# A nanobody against a thymidylate kinase-like domain

An aspartate on one of the target's helices offers a negative charge beside a patch of leucines and a tyrosine, close to the end of the chain. The target is a thymidylate kinase-like domain-containing protein from the Parcubacteria group, and the binder is a nanobody (VHH).

Target sequence: MKIIIDGNDGVGKSTLVLSLKDLGYEVSDRGLPTIMTDDPNTELKQNEIYIILDVSVEISQKRLLEAGKDLNERYHCLDDLKYYREKFLEIQKKLPFSVLIDASVSKQEVLQNSLEFIKKFL

Starting nanobody: QVQLVESGGGLVQAGGSLRLSCAASGSISSLYIMGWYRQAPGKQRELVATITSRGSTTYADSVKGRFTISRDNAKNTVYLQMNSLKPEDTAVYYCRHVDLSSSEIFDYWGQGTQVTVSS

The predicted pose of the binder on its target:
């Protein structure tokens, strides 16, 4: 079973990936919306589950600024944050084995909520 | 509460073998992850191997093919068989138990056992 972590820039994907890898899970943080928007022939694999992290675009902007990112760059600007957030929300509803997780809560709560979803497939 | 007791560490020549044991006691649930982690002096603790309550295993790339994690459910004991040991494997080895049975994650660590691999 492989776990795909995705979501807008600034949602905290890297932290969750590291925490799940530390528990021994097979995890990737380059997920479906990027693949599906760049490669229309991408097929869903039977043994993959998806965790889509979501925050408001305002929280994404705040987190990107705190990380020293330039909000005028691609993927960090407001128009891109709005566009890709909508794409992740739409695609999550179409994924058969997926969950949308609020990433505005603490990193520990994000991990706990992710593990509650993962337990369904253990 | 879960208590973990590691054993089996020691001094061994490079190329040798050791078997670590981690005996778990207390309230052991039916849904958990157990594993071995190691910390060398001046380095961060790193994952070595894990095993789930259903028997699924994972290994760090640095130990694949040399180390094997296994368990004995009757004894609530997890083992790490370490073959072809290298000086780079020198570290304190810690057993970890992650209880997944409730909505809260409960994380338990042993006190550690020293493994020293001499050249």
């Amino acid at each position: 079973m492989k776990i795909i972590i995705d979501g807008n820039d600034g949602v905290g994907k890297s932290t969750l990936v590291l925490s799940l890898k530390d528990l021994g899970y097979e995890v990737s943080d380059r997920g479906l919306p990027t693949i599906m928007t760049d490669d229309p022939n991408t097929e869903l694999k039977q043994n993959e589950i998806y965790i889509i992290l979501d925050v408001s675009v305002e929280i994404s902007q705040k987190r990107l600024l705190e990380a020293g990112k330039d909000l005028n760059e691609r993927y960090h600007c407001l128009d891109d944050l709005k566009y890709y957030r909508e794409k992740f929300l739409e695609i999550q509803k179409k994924l058969p084995f997926s969950v949308l997780i609020d990433a505005s809560v603490s990193k520990q709560e994000v991990l706990q909520n992710s593990l509650e979803f993962i337990k369904k497939f253990l | 509460q879960v208590q973990l007791v590691e054993s089996g560490g020691g001094l061994v020549q490079a190329g040798g073998s050791l078997r670590l044991s981690c005996a778990a006691s207390g309230s052991i649930s039916s849904l958990y992850i157990m594993g071995w982690y190691r910390q060398a002096p001046g380095k961060q603790r790193e994952l070595v191997a894990t095993i789930t309550s259903r028997g699924s295993t994972t290994y760090a790339d640095s130990v694949k093919g040399r180390f094997t994690i296994s368990r004995d459910n009757a004894k609530n004991t997890v083992y790490l068989q370490m073959n072809s040991l290298k000086p780079e494997d020198t570290a304190v080895y810690y057993c970890r138990h992650v209880d997944l049975s409730s909505s809260e994650i409960f994380d338990y660590w042993g006190q550690g056992t020293q493994v020293t691999v001499s050249s």

Every structure and binding outcome here is a prediction from a modelled interface, not a measurement. Numbering is sequential along each chain and follows no antibody scheme. Each mutant is made from, and compared with, the best nanobody so far, called the incumbent.

## CDR1 and CDR2

Problem: What does Arg54→Leu in CDR2 do?

Solution: Predicted binding is reduced. The arginine lies against target Leu122 and hydrogen-bonds to its backbone, a bond that a leucine side chain cannot make. The model cannot place the mutant reliably, so that explanation is an inference.

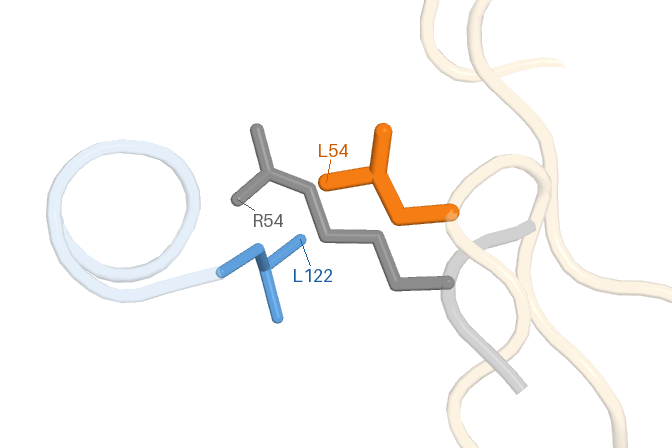
Arg54→Leu beside target Leu122, with the old side chain gray, the new one orange and the target blue. Dashes in these pictures mark polar contacts in a single prediction; the text goes by what most predictions agree on, which may be fewer bonds.

Problem: What if Ile33→Leu in CDR1, Arg54→Asp in CDR2 and Ser103→Lys in CDR3 come together?

Solution: This mutant is a poorer predicted binder. In the incumbent, these positions meet target Tyr25, Leu122 and, faintly, Gln112 and Glu116. The new arrangement is uncertain, and no single substitution can be blamed.

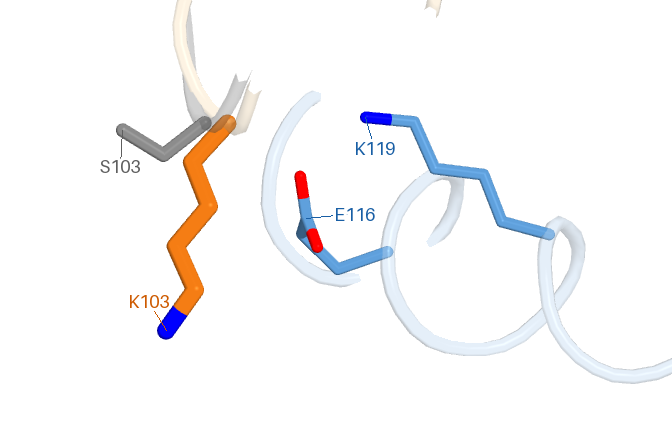
Ser103→Lys overlaid on the incumbent's pose, near target Glu116 and Lys119.

Problem: How does Ile33→Thr fare?

Solution: It is predicted to diminish binding. Ile33 rests against target Tyr25, and the smaller, more polar threonine probably makes a poorer partner for that aromatic residue, although its own contacts are unresolved.

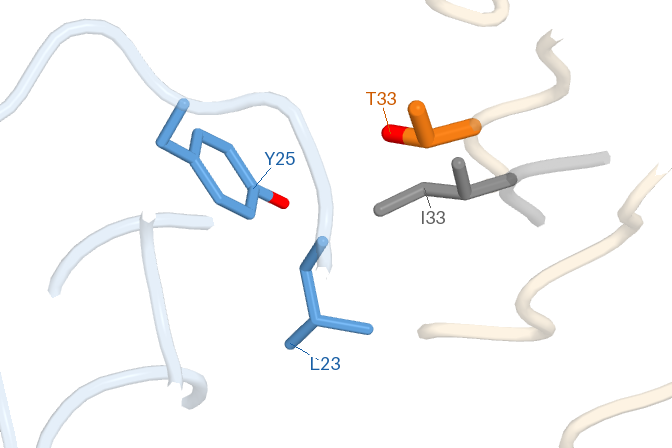
Ile33→Thr with target Leu23 and Tyr25.

## The CDR3 loop

Problem: What follows from Ser103→Asp?

Solution: The mutant is less likely to bind, by the model. Serine only grazes target Gln112 and Glu116. No dependable pose emerges with aspartate, but repulsion from the negatively charged Glu116 is plausible.

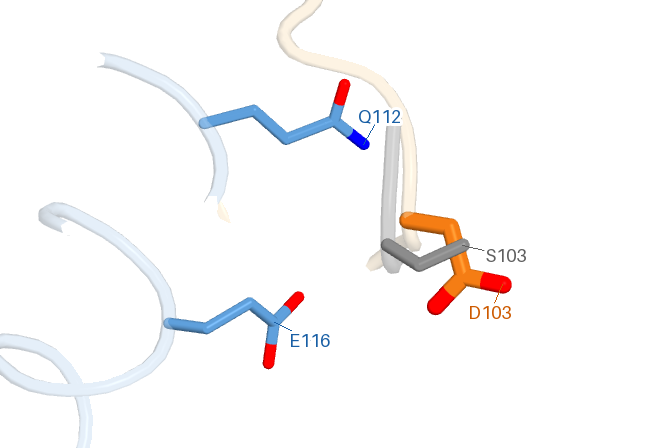
Ser103→Asp with target Gln112 and Glu116.

Problem: What is the effect of Leu100→Ala?

Solution: The nanobody is predicted to bind more weakly, and its placement becomes uncertain. Leu100 hydrogen-bonds to target Lys119 through its own backbone, which alanine retains. That bond alone therefore does not explain the result, and the lost side-chain bulk may matter.

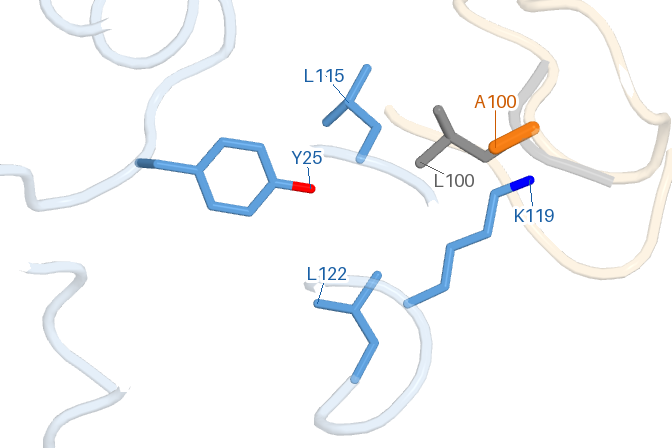
Leu100→Ala overlaid on the incumbent's pose, among target Tyr25, Leu115, Lys119 and Leu122.

Problem: How does Ser102→Gln compare?

Solution: Predicted binding is reduced. Ser102 also uses its backbone to bond to target Lys119. A longer side chain might disturb the loop, but there is no trustworthy pose to confirm this.

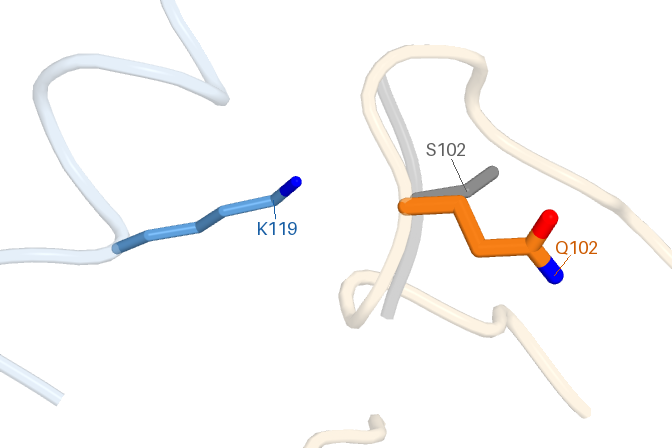
Ser102→Gln beside target Lys119.

## Positions 50 and 31

Problem: What does Thr50→Leu in CDR2 do?

Solution: It gives a poorer predicted binder, with no settled pose. Threonine lightly brushes target Leu23 and Gly24, and leucine may be too large for the space.

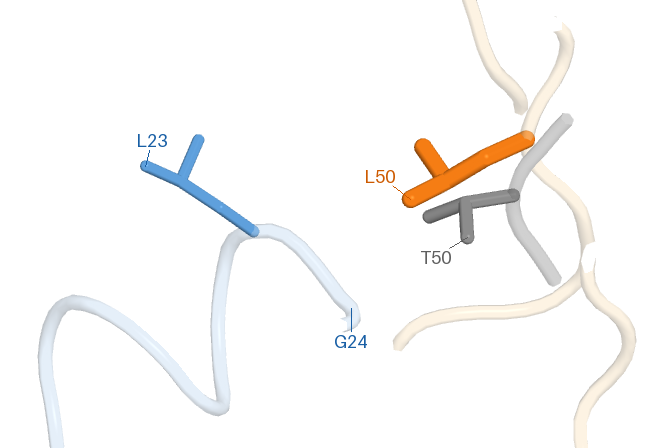
Thr50→Leu with target Leu23 and Gly24.

Problem: And Thr50→Ile?

Solution: This too is predicted to diminish binding, and it leaves the pose in doubt. Isoleucine branches close to the backbone as threonine does, but extends one carbon further, again suggesting limited room near target Leu23 and Gly24.

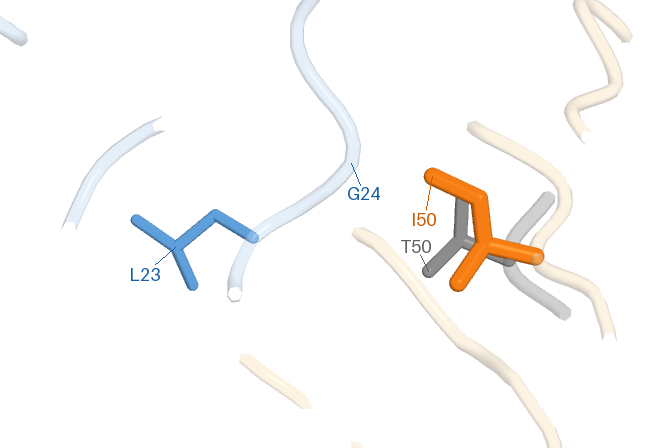
Thr50→Ile with target Leu23 and Gly24.

Problem: What comes of Leu31→Ile in CDR1?

Solution: Predicted binding is essentially unchanged, so the incumbent stays. Leucine leans on target Lys119, whereas its isomer skims both Lys119 and Leu122, apparently an even trade.

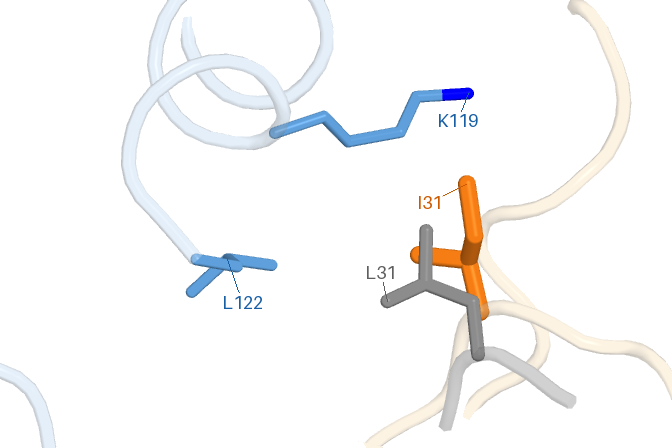
Leu31→Ile with target Lys119 and Leu122.

Problem: How does Thr50→Val fare?

Solution: Predicted binding is improved, and the Val50 mutant becomes the incumbent. Contact with target Leu23 and Gly24 remains light, and binder Arg54 loses its hydrogen bond to the backbone of target Leu122, so the contacts do not explain the gain. Valine has a methyl where threonine has a hydroxyl. Taken with leucine and isoleucine, this suggests that a nonpolar side chain helps here only if it stays small.

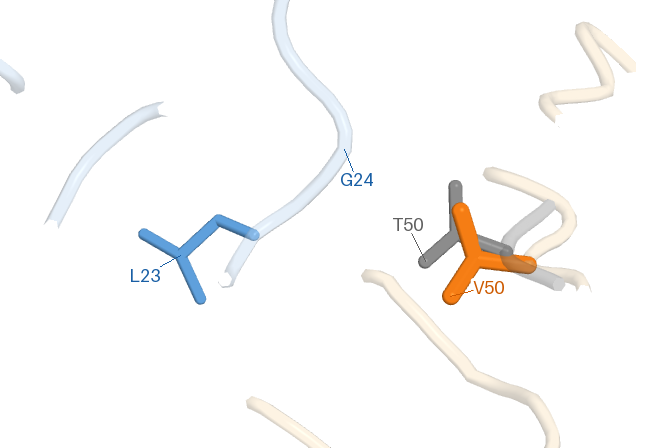
Thr50→Val with target Leu23 and Gly24.

## The loops facing the target's helices

Problem: What happens when Leu31→Tyr in CDR1 joins Val98→Leu and Ser103→His in CDR3?

Solution: The mutant is far less likely to bind, by the model. The incumbent sets Leu31 against target Lys119 and Val98 against target Leu23, while Ser103 just reaches target Gln112 and Glu116. All three replacements are larger and could crowd the interface, but the pose is unreliable and their effects cannot be separated.

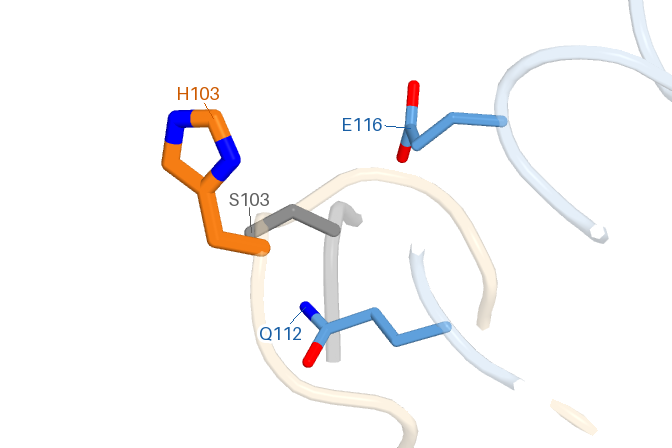
Ser103→His with target Gln112 and Glu116.

Problem: What does Ser103→Lys do alone?

Solution: It is predicted to boost binding and is carried forward with Val50. Where serine scarcely reaches the helix, lysine hydrogen-bonds to target Asn113 and lies along Glu116. Its length and positive charge probably suit this acidic neighbourhood, consistent with the poorer result for aspartate. The earlier triple mutant containing Lys103 may have suffered from its other substitutions, though it also lacked Val50.

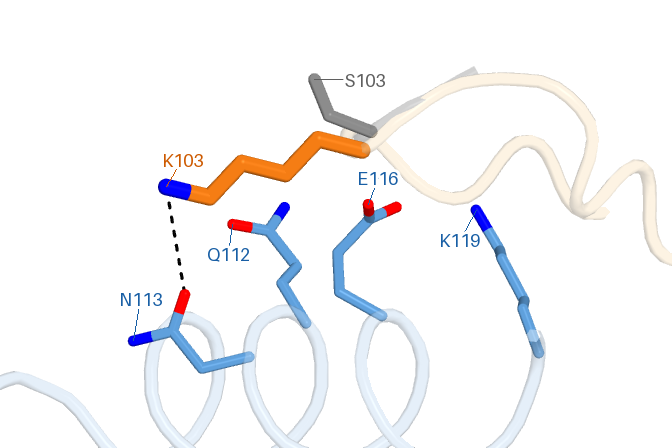
Ser103→Lys among target Gln112, Asn113, Glu116 and Lys119.

Problem: What is the effect of Leu31→Trp?

Solution: This mutant is predicted to bind more weakly. Tryptophan rests on target Lys119 just as leucine does, but binder Lys103 loses its contacts with target Asn113 and Glu116. The bulky ring in CDR1 may shift how CDR3 meets the helix.

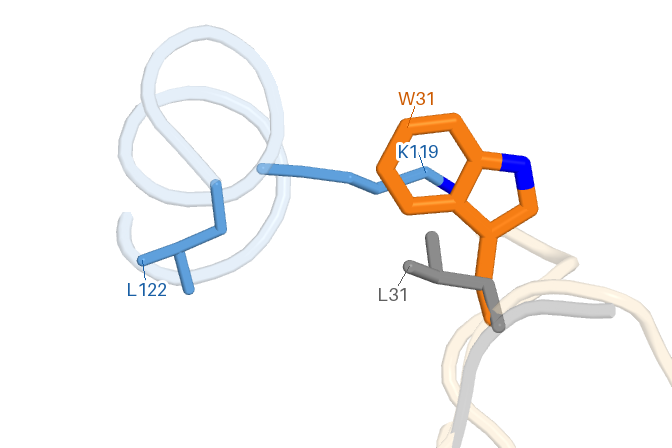
Leu31→Trp with target Lys119 and Leu122.

Problem: What follows from Arg96→Met at the base of CDR3?

Solution: Predicted binding is sharply reduced. Arg96 forms a salt bridge with target Asp22 and hydrogen-bonds to its backbone. Methionine is long but uncharged and can replace neither interaction, which probably explains why no convincing pose remains.

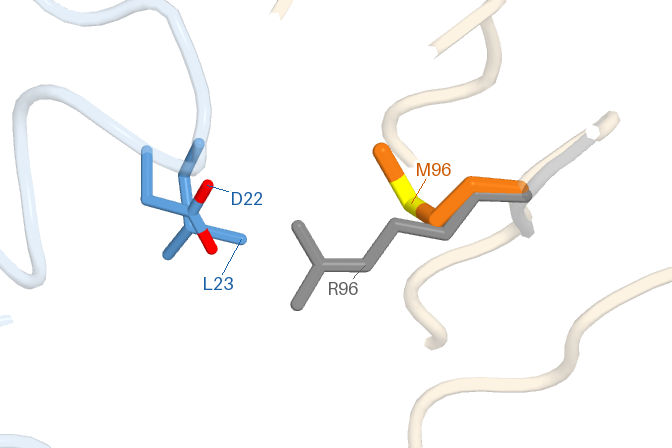
Arg96→Met overlaid on the incumbent's pose, near target Asp22 and Leu23.

Problem: How do Leu31→Trp in CDR1, Thr52→Val in CDR2 and Leu100→Gln in CDR3 fare together?

Solution: The mutant is predicted to bind more tightly, and all three substitutions enter the incumbent. Trp31 keeps the contact with target Lys119 and adds a hydrogen bond to the backbone of Leu122. Val52 grazes target Leu122, where threonine had no consistent contact. In place of leucine's backbone bond to target Lys119, Gln100 bonds to the backbone of target Gln112 and Glu116 and nestles against Leu115 and Glu116.

Elsewhere in the binder, Arg54 gains a bond to the backbone of target Lys119, Ser102 loses its bond to that residue, and Lys103 no longer lies along target Glu116. This mutant cannot apportion the credit, but it suggests that what Trp31 does depends on the substitutions around it.

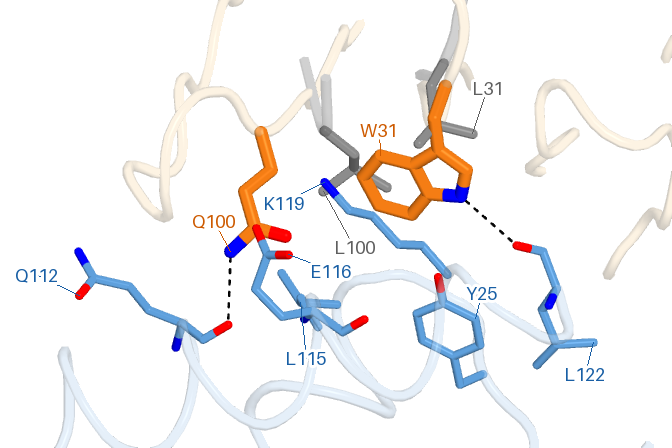
Leu100→Gln and Leu31→Trp among target Tyr25, Gln112, Leu115, Glu116, Lys119 and Leu122.

Problem: What does the reversal Gln100→Leu do?

Solution: It yields a far poorer predicted binder. Leucine gives up glutamine's hydrogen bonds to the helix and only brushes target Tyr25, Leu115 and Lys119. Binder Ser101 gains a backbone bond to Lys119, but Trp31 and Arg54 lose their respective bonds to target Leu122 and Lys119, and Ile33 slips off target Leu23. This isolates Gln100 as important in this background, perhaps because its amide anchors a pose that serves all three loops.

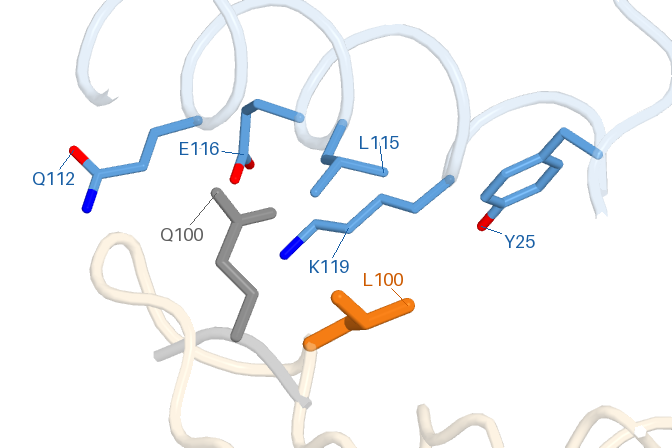
Gln100→Leu among target Tyr25, Gln112, Leu115, Glu116 and Lys119.

Problem: What comes of Ile105→Val in CDR3?

Solution: Predicted binding is greatly reduced. Isoleucine covers target Leu111, Gln112 and Leu115, whereas valine, one carbon shorter, no longer reaches Leu111. That hydrophobic contact appears to matter a great deal.

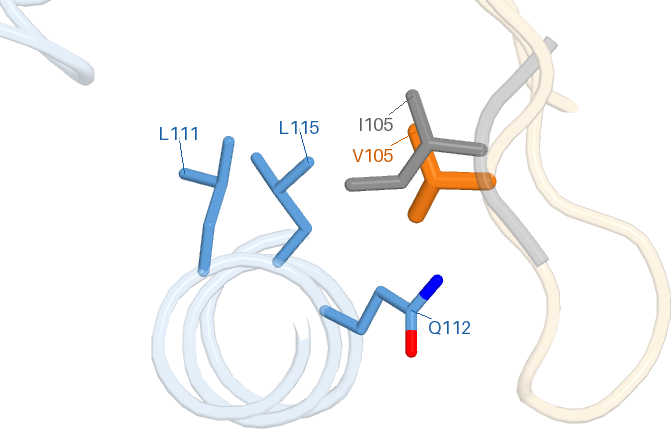
Ile105→Val with target Leu111, Gln112 and Leu115.

## The whole interface

The best design carries Leu31→Trp, Thr50→Val, Thr52→Val, Leu100→Gln and Ser103→Lys. It is a far better predicted binder than the starting nanobody, although confidence in its modelled interface is only moderate.

Final nanobody: QVQLVESGGGLVQAGGSLRLSCAASGSISSWYIMGWYRQAPGKQRELVAVIVSRGSTTYADSVKGRFTISRDNAKNTVYLQMNSLKPEDTAVYYCRHVDQSSKEIFDYWGQGTQVTVSS

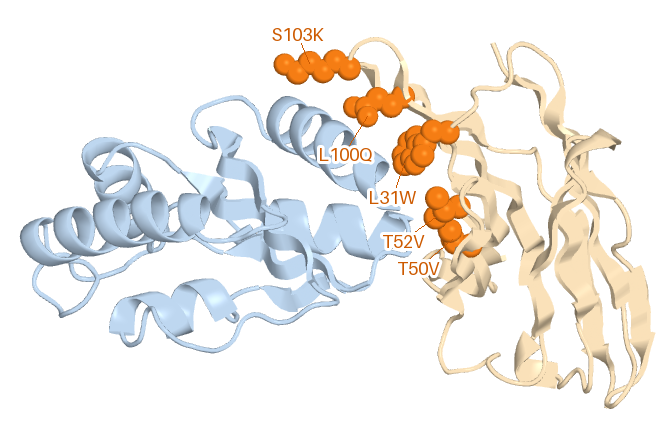
The final complex, with the target pale blue, the binder pale orange and the substituted side chains as orange spheres.

Around target Asp22 to Tyr25, the predictions favor a positive charge flanked by closely fitted nonpolar side chains. Binder Arg96 pairs with Asp22, Ile33 and Val98 cover target Leu23, and Ile33 also meets Tyr25, with a small valine nearby at position 50. Binder Tyr37 and Thr58 add hydrogen bonds to the target backbone, though neither is varied here.

Along the target's last helix and chain end, the predictions favor the full hydrophobic reach of binder Ile105 and long hydrogen-bond donors: Gln100 for the helix backbone, Lys103 for target Asn113, and Arg54 for the backbone of target Lys119 and Leu122. Trp31 is favored only as part of the combination with Val52 and Gln100. In the binder, the predictions argue against removing the charge at 96, placing an acid at 103, enlarging 50 or 102, shortening 33 or 105, and putting leucine in place of Arg54 or Gln100.